Mutations in a minibinder against a Sphingomonadaceae transcriptional regulator

The target was a transcriptional regulator from Sphingomonadaceae, or possibly one domain of it.

Target sequence: MVLHCQSDSALAQAIRKAGSQVAFGRIVGKRQSVIHDWLRKERPLPSELVFVVEAATGISRHDLRPDIYPRDVQNPPAEAANSDQSGAA

Starting minibinder, 90 residues: MSRKERRRRLLIRAEFLVESLSSLIEVQGLRSREAREILRSLRSAASKGRREMIKAYRAAISYAEKMVKKGFPIFEEFAESFEEILEALQ

Predicted complex (target, then binder):
Amino acid sequence: MVLHCQSDSALAQAIRKAGSQVAFGRIVGKRQSVIHDWLRKERPLPSELVFVVEAATGISRHDLRPDIYPRDVQNPPAEAANSDQSGAA
Amino acid sequence: MSRKERRRRLLIRAEFLVESLSSLIEVQGLRSREAREILRSLRSAASKGRREMIKAYRAAISYAEKMVKKGFPIFEEFAESFEEILEALQ
């Protein structure tokens, strides 16, 4: 944990998938400086951008905003054959 | 980008924000008559035009600020997002 886990948030992963902070900014309609600020202040991705970012990067809404889209712990793991359930594994 | 395309993109973002609010209300157990009416208002306003969206979004901001006072600070983010969309509508 110590110094390593804070640098690899779901937002950071999504930005890496987009290729750069500038490219990510183009996807979400924000200037690079705004993206940099989100990372520096460890702000979560705004909720209205979650689906756009998931679609563009493949980083799951459940990782981007687990407070709004928690993984469904009531769903049985036996449905793991569905890729939408892969987050439980 | 055409004015029509900008409006289309704004409406798509607004739809995602409303669905995010719906999910938050469900997962936090915050269902209420007021929450239901706010969601209904936001959803119906999207088909009625800018004036009705402005009205619905002002009400949604007020609801979100009330929820912050009740001890749900995540609603401050929703108030800010609703304000951003409201500004773009005007």

All structures and effects on binding described here were computed predictions, and none was measured.

The first candidate carried Leu24Arg and gave a large predicted loss against the starting design. Leu24, in the binder's first helix, had rested against Ile68 in a target loop. With arginine there, the binder could not be placed reliably on the target. A long, charged side chain was probably a poor replacement for leucine beside this nonpolar residue, and the starting design remained the current lead.

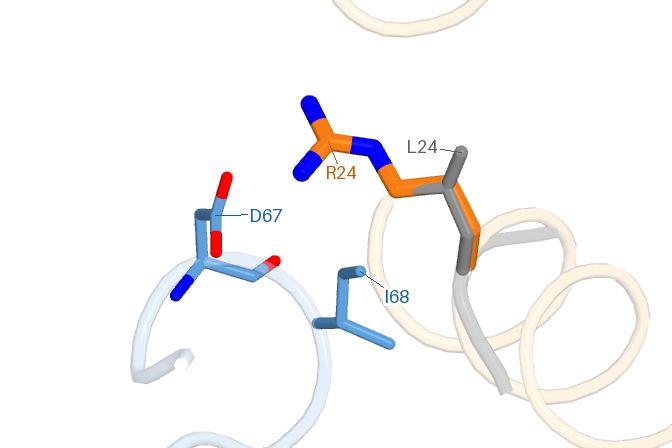
Leu24Arg laid onto the earlier pose near target Asp67 and Ile68, with the old side chain in gray, the new one in orange and target residues in blue. Dashes in these pictures mark polar contacts in a single prediction; a bond that most other predictions lack is treated as absent in the text.

Leu17Met/Ile74Met/Glu77Asn produced a predicted loss. Binder Leu17 had touched target Glu48, and Ile74, in the binder's fourth helix, had lain against target Asp67. Binder Glu77 had formed a hydrogen bond to the backbone of target Ser47 and a salt bridge with target Arg65. The candidate's position was too uncertain to assign new contacts. Neutral asparagine cannot form a salt bridge, which offered one explanation, but its effect could not be separated from those of the methionines.

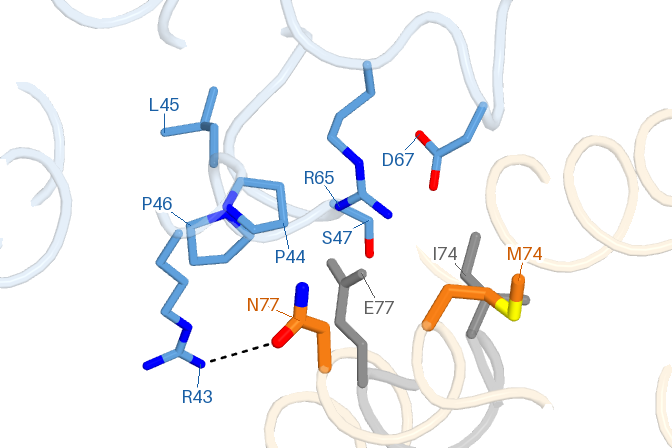
Glu77Asn and Ile74Met, with target residues including Ser47, Arg65 and Asp67.

Ser23Asn left predicted binding essentially unchanged. Both serine and asparagine at this first-helix position made a hydrogen bond to the backbone of target Ile68 and lay against target Tyr69. The amide apparently did the same job as the hydroxyl, and the candidate was not adopted.

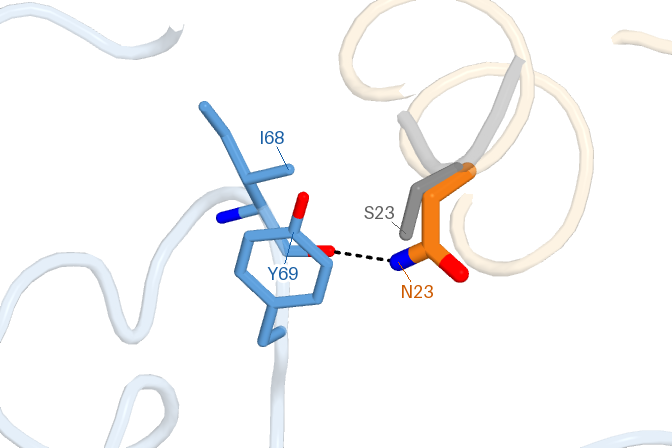
Ser23Asn beside target Ile68 and Tyr69, with the old binder laid onto the new pose.

The next candidate, Phe16Asn/Leu21Phe/Ser23Asn, brought a predicted gain and became the current lead. All three mutations lay in the first helix. Binder Phe16 had contacted target Glu48, Phe51 and Val52, whereas the smaller Asn16 reached only Glu48 and Phe51. Position 21 made no consistent contact with the target as leucine or as phenylalanine, and Asn23 again preserved the contacts of serine. Since Ser23Asn alone had been neutral, the gain probably involved one or both of the other mutations. A polar amide may have suited the charged Glu48 better than an aromatic ring did, or Phe21 may have altered the binder's internal packing, but neither was tested alone.

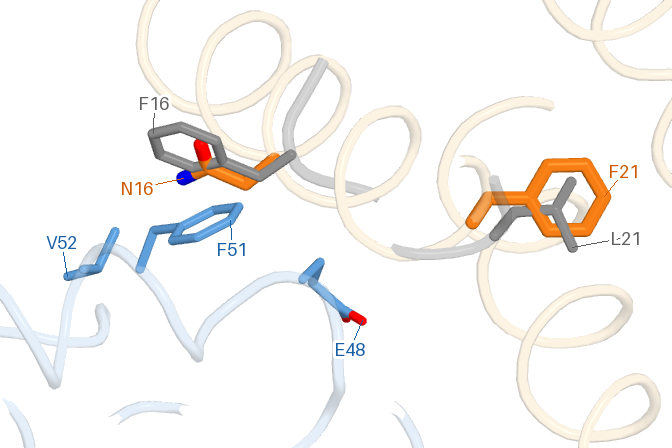
Phe16Asn and Leu21Phe, with target Glu48, Phe51 and Val52.

Leu86Ala also gave a predicted gain and was carried forward. Neither residue at this fourth-helix position was in sustained contact with the target. Elsewhere on the same helix, however, binder Glu77 acquired a further hydrogen bond to target Ser47. The smaller side chain may have let the helix settle differently, which would make its effect on the interface indirect.

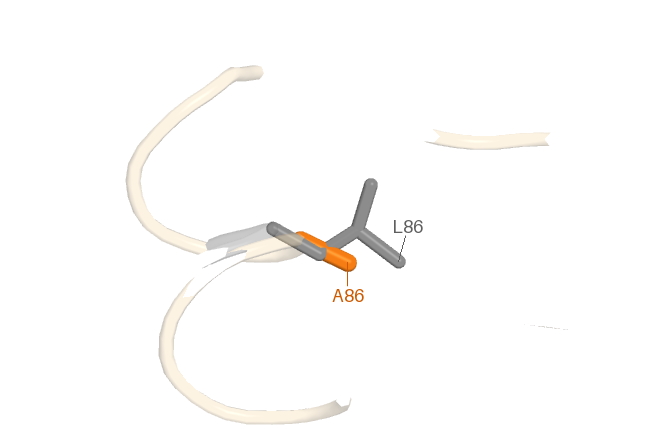
Leu86Ala, with no target residue close enough to be drawn.

With Arg31Asp, the result was a predicted loss. This position lay in a binder loop and did not engage the target consistently before or after the mutation. The charge was reversed, but the contacts did not explain the loss, and Arg31 was retained.

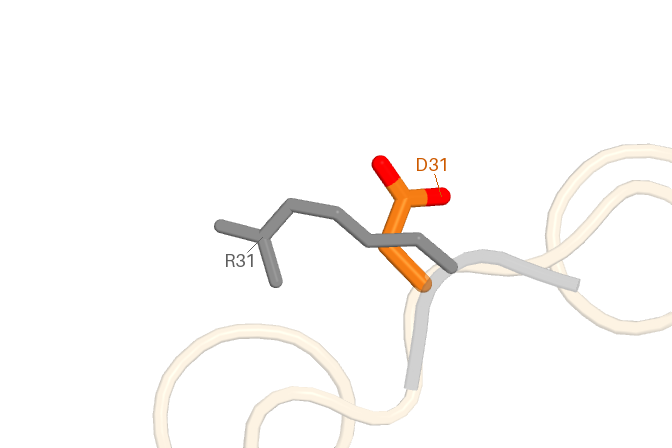
Arg31Asp, with no target residue within drawing range.

Glu19Asp/Asn23Glu/Glu77Asp caused a large predicted loss. In the current lead, binder Glu19 lay against target Phe51, and binder Asn23 met target Ile68 and Tyr69. Binder Glu77 was hydrogen-bonded to target Ser47 and paired with target Arg65, although it also sat near the negative charge of target Glu48. No dependable arrangement of the complex emerged for the candidate. The two aspartates each had a shorter reach than glutamate, while Glu23 replaced a hydrogen-bond donor with a carboxylate near the target backbone. Any of these changes could have contributed.

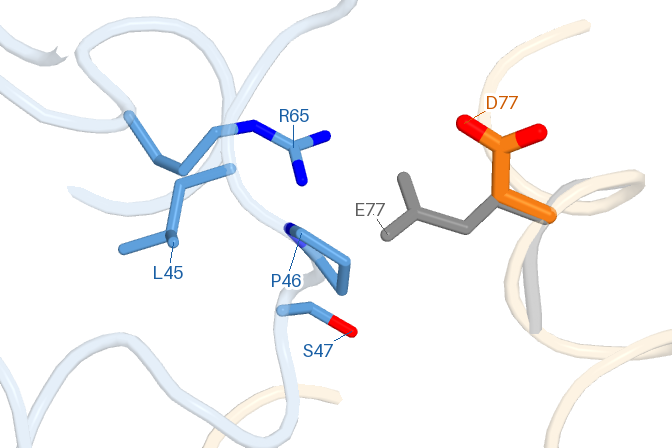
Glu77Asp laid onto the earlier pose, with target Leu45, Pro46, Ser47 and Arg65.

For Ser81Asn, the predicted loss was likewise large. Binder Ser81, in the fourth helix, had formed a hydrogen bond to target Glu48, and asparagine kept one. Binder Glu84 was no longer close to Glu48, a separation of like charges that would ordinarily be helpful. The contacts therefore left the loss unexplained. The site may have had little room for a larger donor, and preserving a hydrogen bond was evidently not enough.

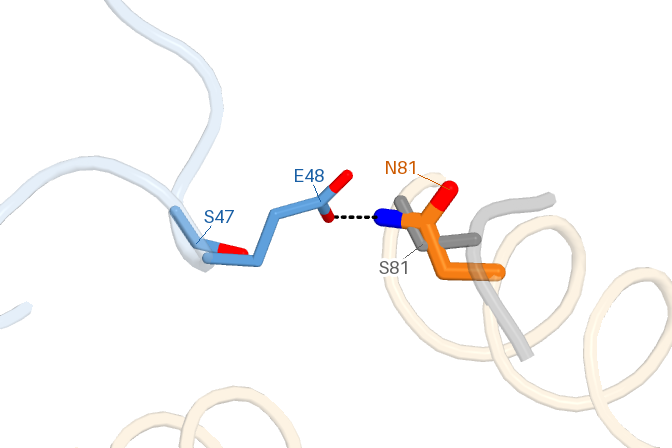
Ser81Asn, with target Ser47 and Glu48.

Glu77Pro led to a large predicted loss, and the binder's placement became uncertain. The mutation removed the glutamate that had linked the binder to target Ser47 and Arg65. Proline also lacks the backbone amide hydrogen used in helical hydrogen bonding, so the loss could have reflected a distorted fourth helix as well as missing polar contacts. Every candidate that replaced Glu77 had lost predicted binding, although only this one changed it alone.

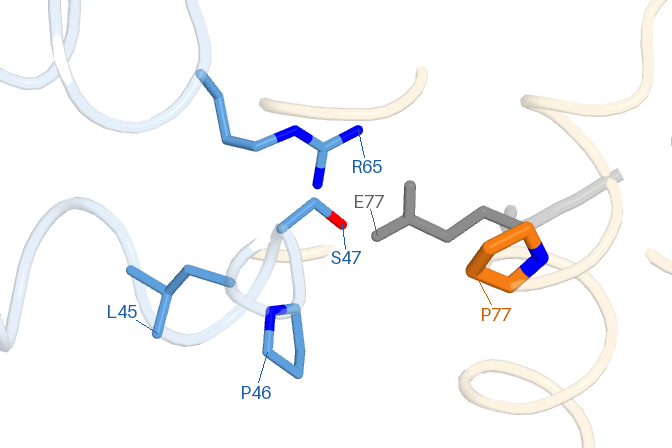
Glu77Pro, with target Leu45, Pro46, Ser47 and Arg65.

Leu24Val registered a predicted loss. In the current lead, binder Leu24 only grazed target Asp67 and Ile68. Valine sat against Ile68, and binder Ile74 gained a contact with that residue too, so the loss could not be read from the contacts. Valine branches close to the backbone and is less favorable in a helix than leucine, which may have outweighed the added packing. Leucine, preferred over both arginine and valine, stayed in place.

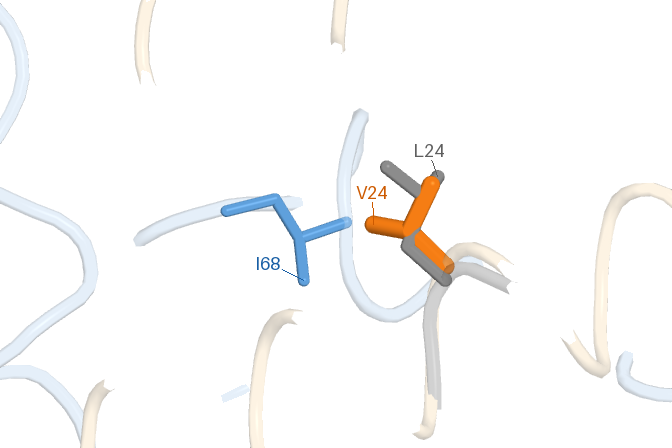
Leu24Val beside target Ile68, with the old binder superposed on the new pose.

The Phe78Thr candidate showed a large predicted loss. The ring of binder Phe78, in the fourth helix, had pressed against target Ser47 and Ile68. Threonine maintained no contact with the target, and binder Ser20, in the first helix, lost its hydrogen bond to the Ser47 backbone. The ring thus appeared to span two segments of the target and to support a polar contact made by another helix.

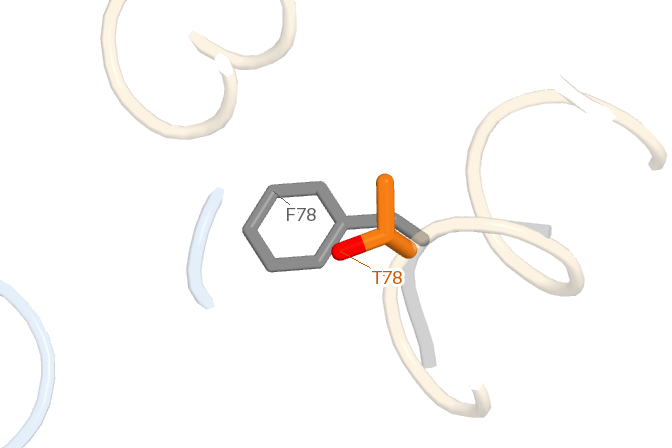
Phe78Thr, with the old binder laid onto the new pose and no target residue near enough to be drawn.

Glu19Asp, now made alone, resulted in a predicted loss. Both acids at this first-helix position contacted target Phe51, so no missing interaction accounted for it. The additional methylene of glutamate may have offered a better surface to the aromatic ring, and glutamate is also the better helix former. The loss was smaller than that of Glu19Asp/Asn23Glu/Glu77Asp, suggesting that at least one of the other two mutations had added to the damage there.

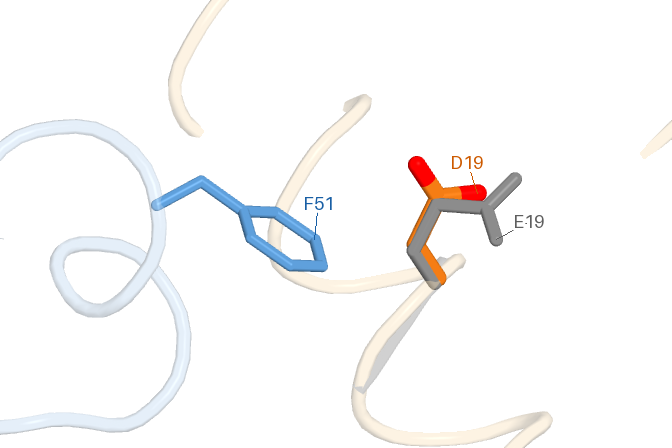
Glu19Asp beside target Phe51, with the old binder overlaid on the new pose.

Phe78Tyr incurred a large predicted loss, although it added only a hydroxyl group. Tyrosine still touched target Ser47 but no longer met target Ile68, and binder Asn16 lost its contact with target Glu48. The hydroxyl may have been hard to accommodate in a closely packed site. Together with the threonine result, this suggested that position 78 needed both the size and the nonpolar edge of phenylalanine, which was kept.

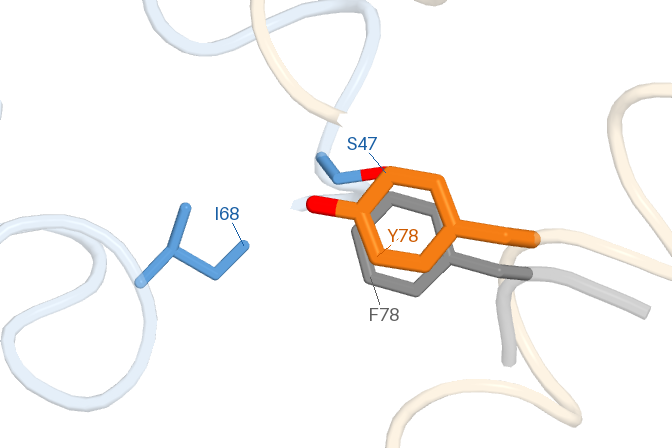
Phe78Tyr, with target Ser47 and Ile68.

Glu84Arg yielded a predicted gain and became part of the current lead. Binder Glu84, in the fourth helix, had placed a negative charge near target Glu48, whereas arginine formed a salt bridge with it. Binder Arg13 also gained a contact with target Leu49. The likeliest explanation was that one mutation had both removed a repulsion and supplied an attraction at a target residue already surrounded by binder side chains.

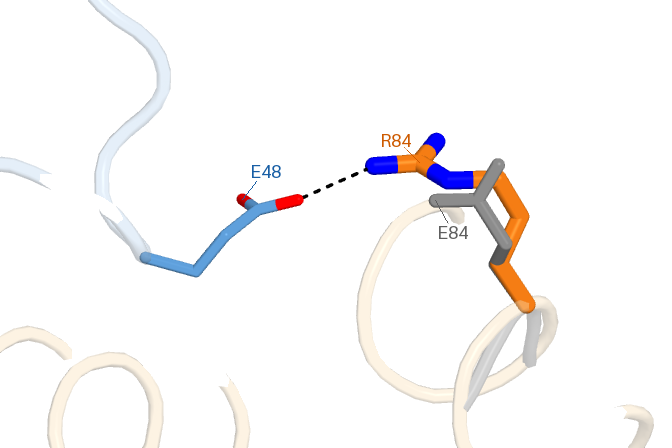
Glu84Arg beside target Glu48, with the old binder laid onto the new pose.

Glu52Ala made no appreciable difference to predicted binding. The position lay in the binder's third helix, and neither side chain had a lasting contact with the target, consistent with the neutral result. The mutation was not carried forward.

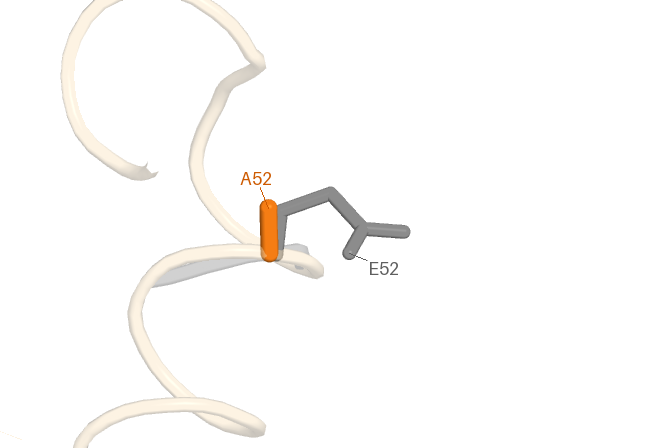
Glu52Ala, with the old binder superposed on the new pose and no target residue close enough to appear.

Arg13Leu delivered a predicted gain and was adopted. In the starting design, this first-helix arginine had formed a salt bridge with target Glu48 while lying near the positive charge of target Lys30. By this stage it simply rested against target Glu48 and Leu49, and binder Arg84 provided the salt bridge. Leucine kept only the Glu48 contact, and binder Arg9 lost a hydrogen bond to the backbone of target Arg26, so the contacts alone did not account for the gain. With Arg84 in place, a second positive charge in this region may have been less useful than a compact, helix-favoring nonpolar residue.

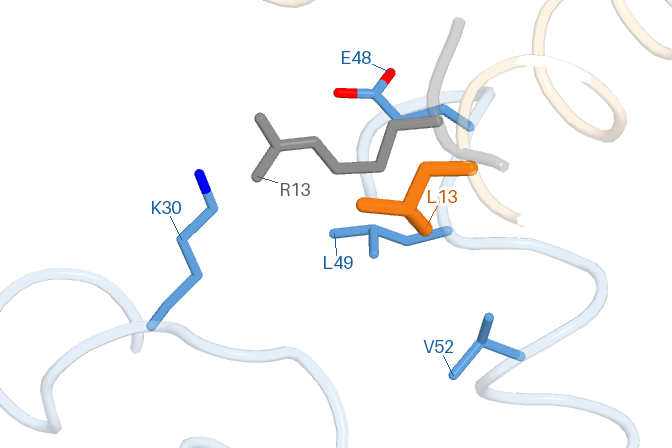
Arg13Leu, with target Lys30, Glu48, Leu49 and Val52.

Ser20Leu gave a large predicted loss and was set aside. Binder Ser20 had fitted against target Ser47 and Tyr69, making a hydrogen bond to the Ser47 backbone and bonding to Tyr69 through both its side chain and its own backbone. With leucine, no reliable binding geometry was found. Leucine has no hydroxyl for those side-chain bonds and was probably too bulky for a place where the first helix approached the target so closely.

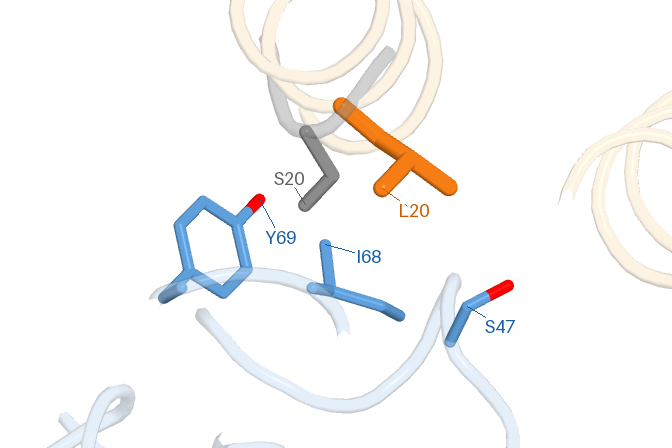
Ser20Leu, with target Ser47, Ile68 and Tyr69.

The best design overall was the candidate that introduced Arg13Leu. It carried Arg13Leu/Phe16Asn/Leu21Phe/Ser23Asn/Glu84Arg/Leu86Ala, represented a large predicted gain over the starting design, and had a confidently modelled interface.

Final sequence: MSRKERRRRLLILAENLVESFSNLIEVQGLRSREAREILRSLRSAASKGRREMIKAYRAAISYAEKMVKKGFPIFEEFAESFERIAEALQ

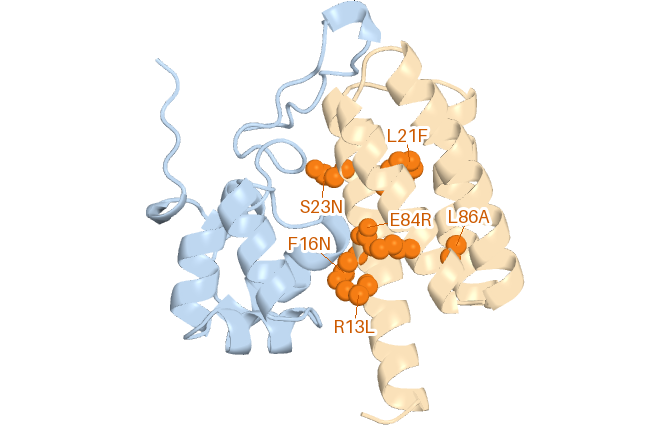
The whole final complex, with the target in pale blue, the binder in pale orange and the side chains that differ from the start as orange spheres.

The predictions favored a binder whose first and fourth helices engaged two neighboring parts of the target, the helical stretch from Ser47 to Phe51 and the loop residues from Arg65 to Pro70. Three binder positions joined these parts: a small hydroxyl side chain at 20 between target Ser47 and Tyr69, a glutamate at 77 reaching target Ser47 and Arg65, and a phenylalanine at 78 against target Ser47 and Ile68.

Around target Glu48, the predictions favored serine at binder position 81, a positive charge at 84 and, with that charge present, leucine at 13, alongside the retained Leu17. Target Phe51 was met by binder Glu19 and Asn16, the latter supported only as part of a combined mutation. Along the target loop, either serine or asparagine served at binder position 23 and leucine was preferred at 24, while binder Val27 and Ile74 lay against target Pro70 and Asp67, respectively. Outside the direct contacts, alanine was favored over leucine at 86, and arginine over aspartate at 31.

The predictions argued against enlarging the serines at 20 and 81, shortening the acid at 19, placing arginine or valine at 24, replacing Glu77, putting a smaller or more polar residue at 78, and leaving a negative charge at 84 beside target Glu48.